# Swapping residues in a nanobody against NrdR

The target is the ATP-cone domain of the transcriptional repressor NrdR from Koribacter versatilis.

Target sequence: YMVVKKDGRRERFDRQKVLNGLMRACEKRPVSIGKLEAIVNEAETFVIDSPERERRTSEIGQLIMEHLKKYDKVAYVRFASVYLDFKDVRE

Starting nanobody, numbered sequentially along the chain: QVQLQESGGGLVQAGGSLRLSCAASGRNFSNYIIGWYRQAPGKERELVATILNPEFIVYADSVRGRFTIARDNAKNTVYLQMNSLNPEDTAVYYCNALIFDAVSGRFYEYWGQGTQVTVSS

Folding the sequences together gives this model.
């Protein structure tokens, strides 16, 4: 099952890549590893349950952010800054 | 490196308003996530508001609807408009700047010195 990047490229869904990004955003935050793994499971299920077994990266990121916001707003903002805000900050 | 200078704190009556400013020096101000935190005596520092860009703003539940954060990249400044203040808002307010470094894979944080806000009943 696949993830569609913003430029249209397709990659396999990578659980460890998602988990590593979550762990990075939650560094020194009071969010347990078990909660992060639960978010990854939700993201994986979200891709698998799609009609063509694929989702856009932005859709997956939005789902992850909705879950993080419930647990820790600082982690939520950190995750967003890494994975969803690509405006002029990329330079 | 960024340096942060808060201003606009002071004493205000309950129900009143204050506007805090955080002026930043340094390169690439627009790349930083800017936020306001506060710390009352004997309590932990807590998030008040954070802005990445005009479409991505986060508020603490206790201030939602009363406080507004805004960013002026031309002036390298972030504002926190605080309305309907109550004594529970009394705290030292700190400006915070955060940036992700993709090379190291780490977040870097910078703090201002803080500005006192006191809300009297």
């Amino acid at each position: 099952y696949m993830v569609v990047k913003k430029d249209g490229r397709r990659e396999r869904f990578d659980r460890q890549k998602v988990l590593n990004g979550l762990m990075r955003a939650c560094e020194k935050r009071p969010v347990s590893i078990g909660k992060l793994e639960a978010i990854v499971n939700e993201a994986e299920t979200f891709v698998i349950d799609s009609p063509e077994r694929e989702r856009r990266t932005s859709e997956i990121g939005q789902l992850i952010m909705e879950h993080l916001k419930k647990y820790d707003k600082v982690a939520y903002v950190r995750f967003a800054s890494v994975y969803l805000d690509f405006k002029d900050v990329r330079e | 490196q960024v340096q942060l200078q808060e201003s606009g704190g002071g004493l205000v009556q309950a129900g009143g308003s204050l506007r805090l400013s955080c002026a930043a020096s340094g390169r690439n101000f627009s790349n930083y996530i800017i936020g306001w935190y506060r710390q009352a005596p004997g309590k932990e520092r807590e998030l008040v508001a954070t802005i990445l860009n005009p479409e991505f703003i986060v508020y603490a539940d206790s201030v939602r609807g009363r406080f507004t954060i805004a960013r002026d990249n031309a002036k390298n400044t972030v504002y926190l408009q605080m309305n309907s203040l109550n004594p529970e808002d009394t705290a030292v307010y700190y400006c915070n700047a955060l940036i992700f470094d993709a090379v190291s894979g780490r977040f870097y944080e910078y703090w201002g010195q803080g500005t006192q806000v006191t809300v009297s009943s």

All structures and binding changes here are computed predictions, not measurements.

## Step 1

How do F56I in CDR2 and F100L and F107W in CDR3 affect the starting nanobody?

Prediction: Affinity is expected to rise, and this becomes the running best. Trp107 keeps phenylalanine's contacts with target Arg78 and Val82, reaches Glu27, and hydrogen-bonds to the Arg24 backbone, which a phenyl ring cannot do. Leu100 moves from target Val82 to Arg24, while Ile56 trades target Met65 for Val77. No swap can be credited individually.

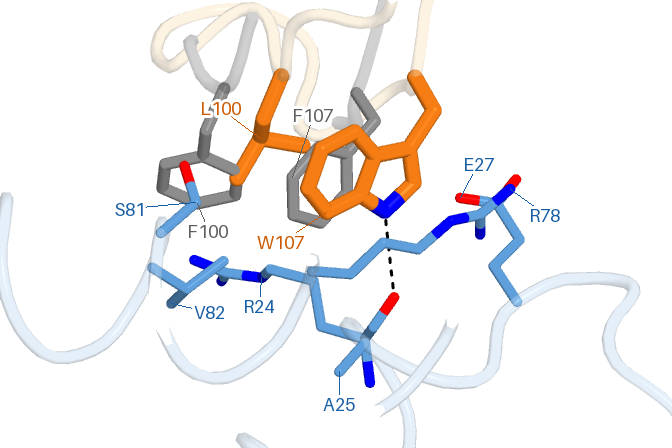
F107W and F100L near target Arg24, Glu27, Arg78 and Val82, with old side chains gray, new ones orange and target residues blue. Here and below, any dashes link polar atoms that lie close in one sampled model; the text follows the consensus of the predictions, so the two can differ.

## Step 2

What happens with N53E, I56L and R106L?

Prediction: The set is severely deleterious, and the nanobody cannot be placed reliably. Binder Asn53 and Arg106 previously only grazed the target, while Ile56 lay against Tyr76, Val77 and Ala80. The cause is unresolved.

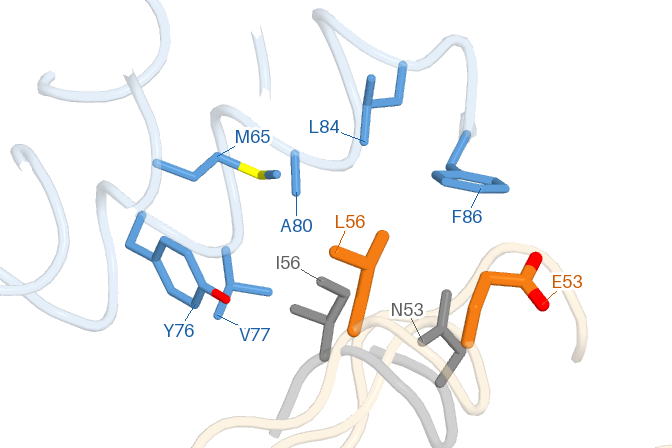
I56L and N53E near target Tyr76, Val77, Ala80 and Leu84.

## Step 3

How do L98D and R106H in CDR3 fare?

Prediction: The pair is beneficial by the score and is carried forward. Where Leu98 merely rested against target Arg78, Asp98 forms a salt bridge, and binder Glu109 adds another. His106 hydrogen-bonds to target Glu27, which arginine hardly reached. These polar pairings plausibly outweigh lost contacts with target Tyr76 and Val77.

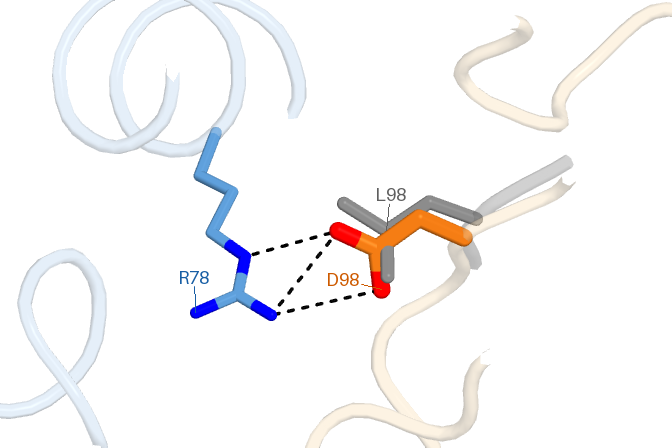
L98D beside target Arg78.

## Step 4

What does L52M do in CDR2?

Prediction: It gives a poorer predicted binder. Leu52 touches target Ala80 and Ser81, but methionine retains only Ser81. Branched leucine probably fits this helical surface more snugly.

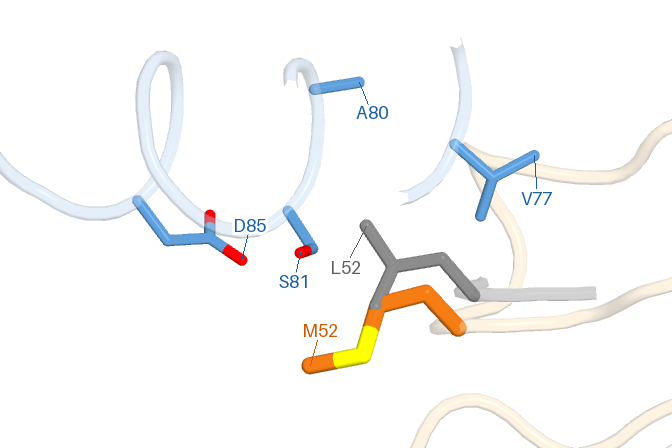
L52M near target Ala80 and Ser81.

## Step 5

What follows from the aromatic swaps I56W and D98Y?

Prediction: Computed affinity falls sharply. Trp56 gains target Met65 and Tyr76 but leaves Val77. Tyr98 lies against target Val74 and Arg78 without pairing charges, and binder Glu109 loses its bridge too. Leaving Arg78 without acidic partners is a likely cost.

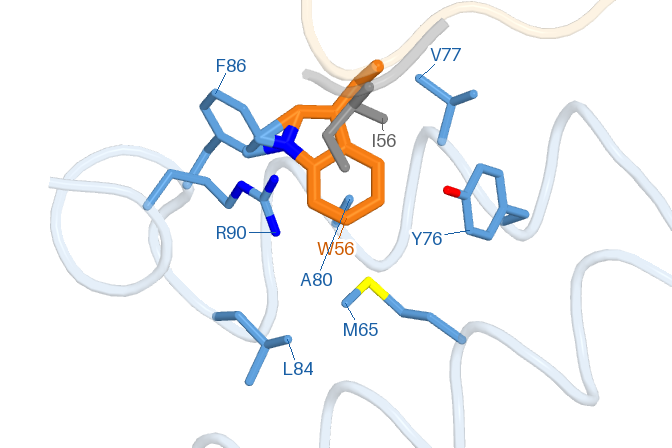
I56W near target Met65, Tyr76, Val77 and Ala80.

## Step 6

How does the nanobody respond to L52Q, L100I and E109I?

Prediction: The combination is highly damaging, with no dependable binding geometry. It puts a polar group where Leu52 met target Ala80 and Ser81, reshapes the side chain touching Arg24, and removes an acid paired with Arg78. Any of these could contribute.

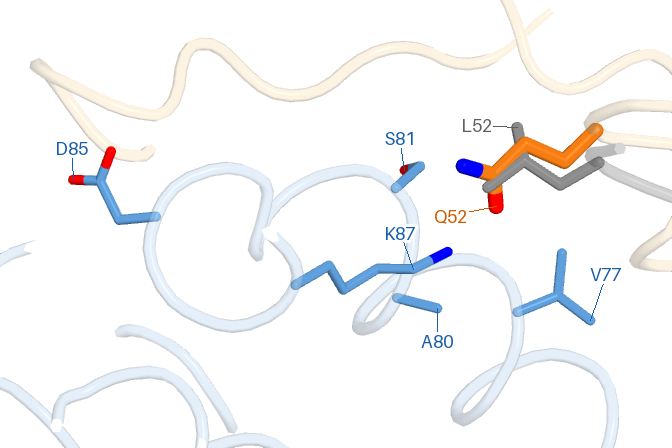
L52Q near target Ala80 and Ser81.

## Step 7

Does Y59Q in CDR2 matter?

Prediction: The swap is neutral and is not kept. Both residues only brush target Lys73, suggesting that the ring contributes little. A new backbone hydrogen bond from binder Gly105 to target Arg24 brings no evident gain.

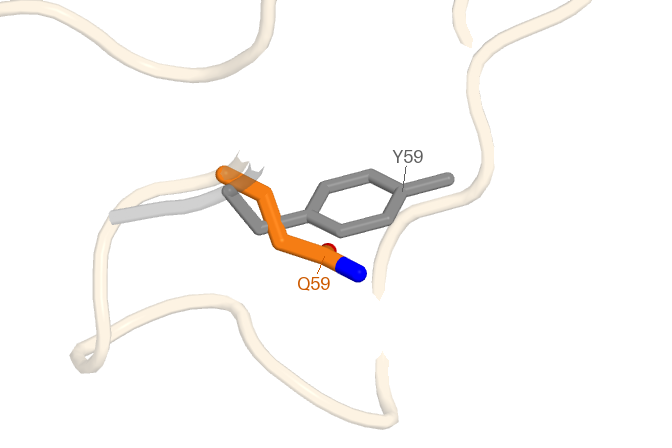
Y59Q, with no target residue close enough to draw.

## Step 8

What is the effect of I34M in CDR1?

Prediction: The variant is superior by the score and becomes the running best. Neither side chain has a lasting target contact, so the interface offers no explanation. An effect on the nanobody's internal packing is possible.

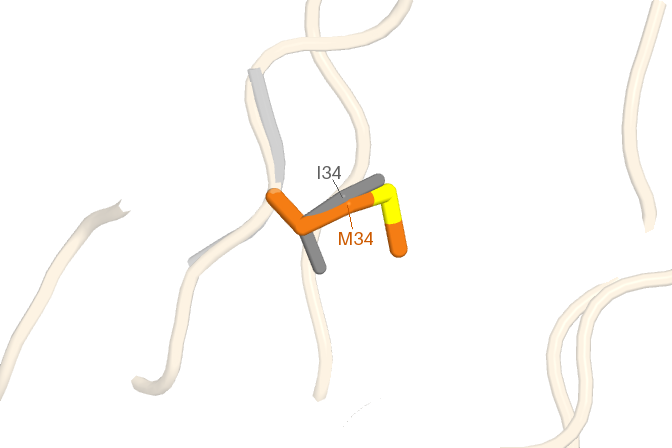
I34M, with no target residue within drawing range.

## Step 9

What comes of I33L, N53G and G105A?

Prediction: They make a much poorer predicted binder. Ile33 touches target Val77, Arg78 and Ser81, whereas leucine misses Ser81. Binder positions 53 and 105 remain peripheral, though adding or removing glycine can alter loop shape, so Leu33 is only one suspect.

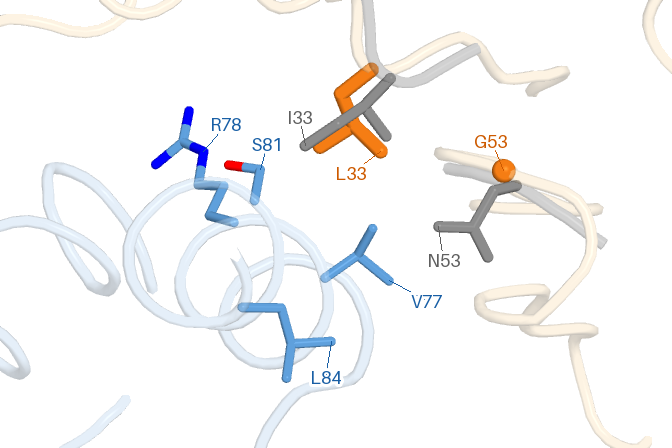
I33L and N53G near target Val77, Arg78, Ser81 and Leu84.

## Step 10

How does A102R in CDR3 compare with the running best?

Prediction: It is tolerated, without benefit, and is set aside. Alanine makes no steady contact, and the longer arginine only skims target Ser81 and Asp85, forming no salt bridge here.

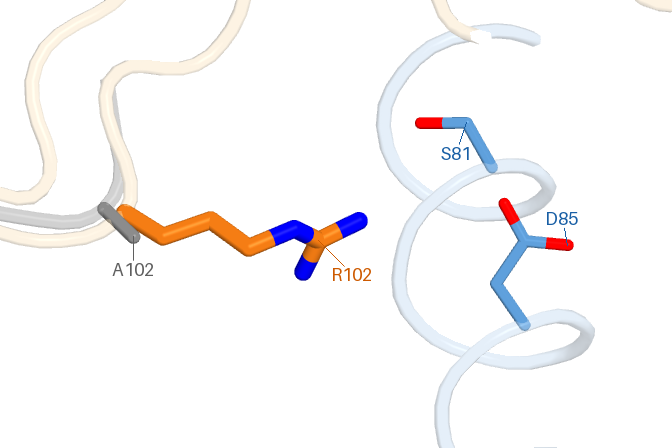
A102R near target Ser81 and Asp85.

## Step 11

What does I33K do by itself?

Prediction: The swap is strongly deleterious, and the model finds no trustworthy arrangement of the complex. Lysine would put a positive charge where isoleucine covers target Val77, Arg78 and Ser81, probably disrupting nonpolar packing and repelling the arginine.

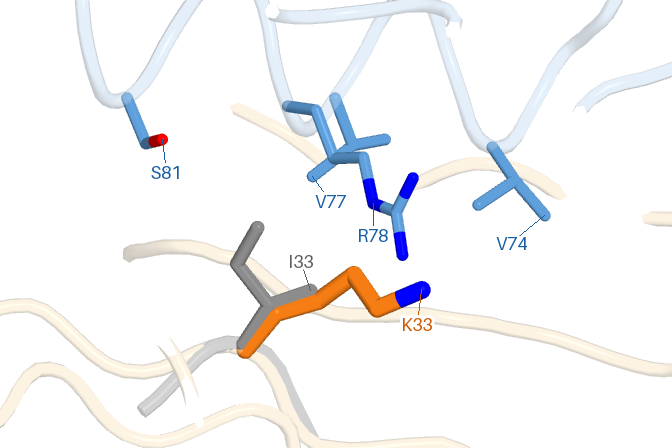
I33K laid onto the earlier design's pose, near target Val77, Arg78 and Ser81.

## Step 12

How do V58L, D98N and G105E fare together?

Prediction: Expected affinity drops steeply. Leu58 keeps valine's target partners, and Glu105 stays marginal. Uncharged Asn98 only hydrogen-bonds to target Arg78. The salt bridges from binder Glu109 to Arg78 and binder Asp61 to target Lys73 also vanish, as does Ile56's contact with target Ala80. Lost charge pairing may explain much of the decline.

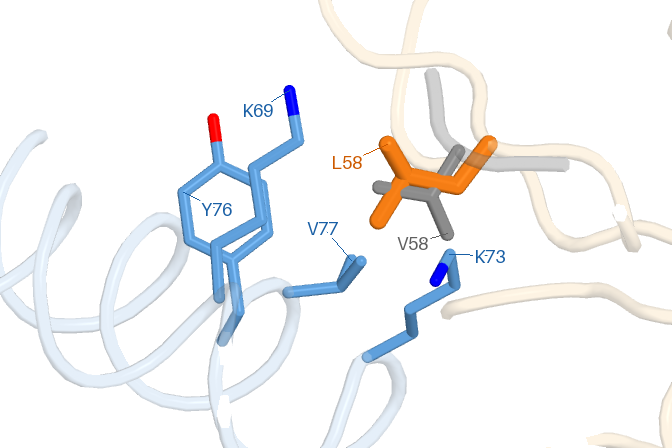
V58L near target Lys73, Tyr76 and Val77.

## Step 13

What happens with D98G and L100K?

Prediction: This design is inferior by the score. Gly98 gives up the bridge to target Arg78. Lys100 abandons leucine's contact with target Arg24, perhaps through charge repulsion, and binder Trp107 loses target Val82.

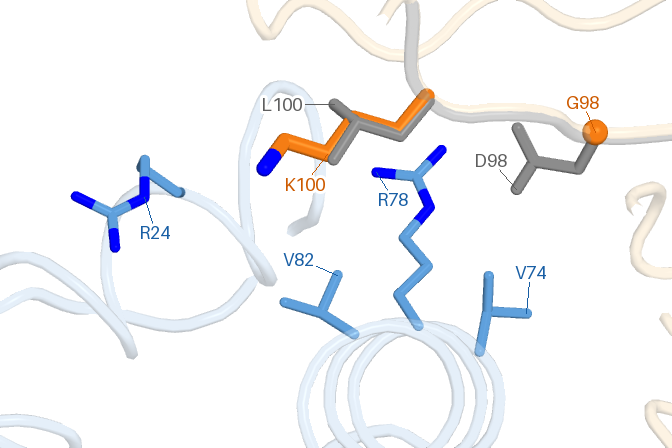
L100K and D98G near target Arg24, Arg78 and Val82.

## Step 14

What results from T50N, D98F and L100I?

Prediction: The trio is very damaging in the model, and the nanobody shifts position. Phe98 touches target Arg78 without a salt bridge, Ile100 moves from target Arg24 to Val82, and Asn50 makes only glancing contact. Binder His106 loses target Glu27. New hydrogen bonds elsewhere apparently fail to compensate.

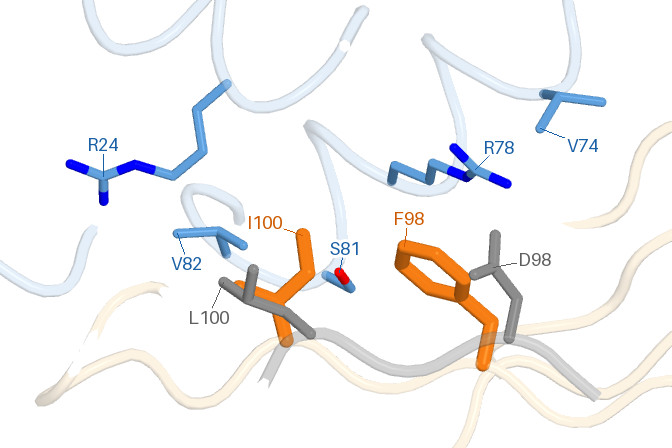
L100I and D98F near target Arg24, Arg78 and Val82.

## Step 15

How do L100Y and W107F change CDR3's fit?

Prediction: Computed affinity is essentially unchanged, so the running best stands. Phe107 lacks tryptophan's hydrogen bonds to target Arg24 and Glu27, but Tyr100 hydrogen-bonds to Arg24 and adds contact with Val82. The swaps may offset each other.

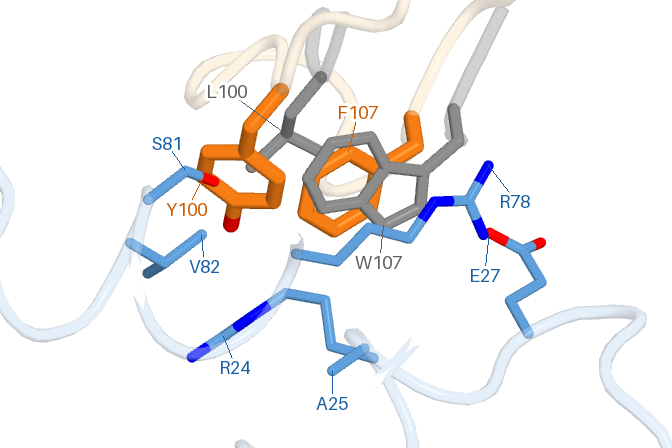
W107F and L100Y near target Arg24, Glu27, Arg78 and Val82.

## Step 16

What do N53G, I56L and Y59N do in CDR2?

Prediction: They are deleterious by the score. Leu56 keeps isoleucine's contacts with target Val77 and Ala80 and adds Tyr76, while the other two positions remain largely uninvolved. The contacts do not account for the decline.

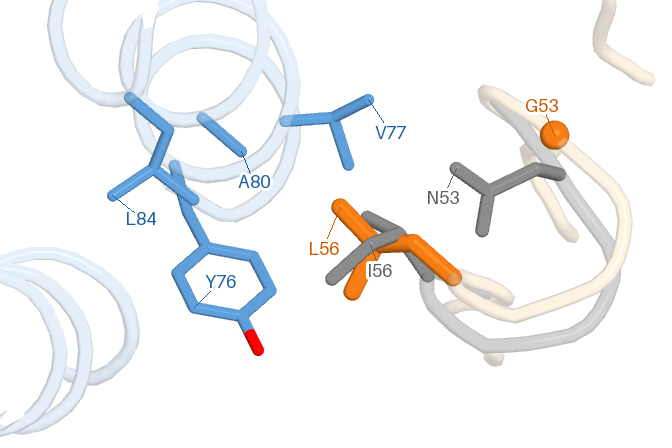
I56L and N53G near target Tyr76, Val77 and Ala80.

## Step 17

What is the outcome of V58A, A102R and Y108N?

Prediction: The set is advantageous in the model and is kept. Ala58 lets go of target Val77 but retains Lys73 and Tyr76, and binder Ile56 gains target Leu84. Arg102 now forms a salt bridge with target Asp85, while binder position 108 stays off the interface. Since A102R alone was neutral, its companions may help it reach Asp85.

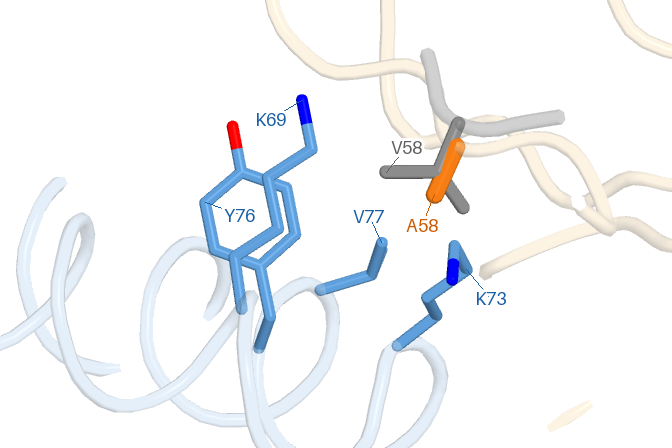
V58A near target Lys73, Tyr76 and Val77.

## The best design

Step 17 gives the overall best, a far better predicted binder than the start, with a confidently modelled interface. It carries I34M, F56I, V58A, L98D, F100L, A102R, R106H, F107W and Y108N.

Final sequence: QVQLQESGGGLVQAGGSLRLSCAASGRNFSNYIMGWYRQAPGKERELVATILNPEIIAYADSVRGRFTIARDNAKNTVYLQMNSLNPEDTAVYYCNADILDRVSGHWNEYWGQGTQVTVSS

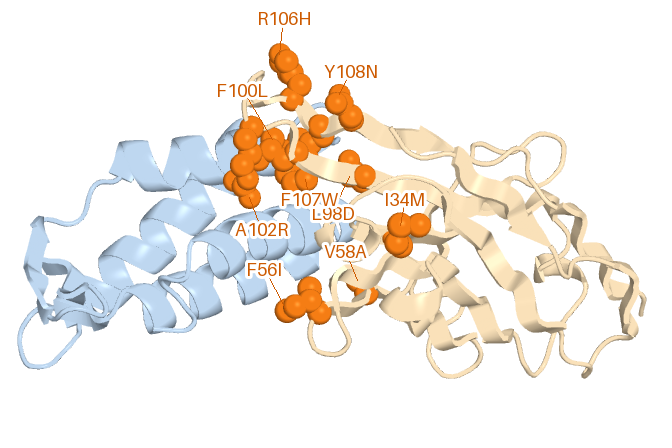
The whole final complex, with the target pale blue, the binder pale orange and side chains that differ from the start as orange spheres.

## What this target wants

The predictions favor aliphatic side chains over the target's helical surface from Val74 to Leu84, supplied by binder Ile33, Leu47, Leu52, Ile56 and Ala58. Single swaps support Ile33 and Leu52 most directly.

They also favor complementary charges: binder Asp98 and Glu109 for target Arg78, Asp61 for target Lys73, and Arg102, when positioned to reach it, for target Asp85. Around target Arg24 and Glu27, rings that can hydrogen-bond do well, either His106 and Trp107 alongside Leu100, or His106 with the Tyr100 and Phe107 pair. Binder Met34 helps without a steady target contact.

The predictions argue against lysine at binder position 33, methionine at 52, and removing the acid at 98. Every design that replaced Asp98 fared worse, though always with other swaps present.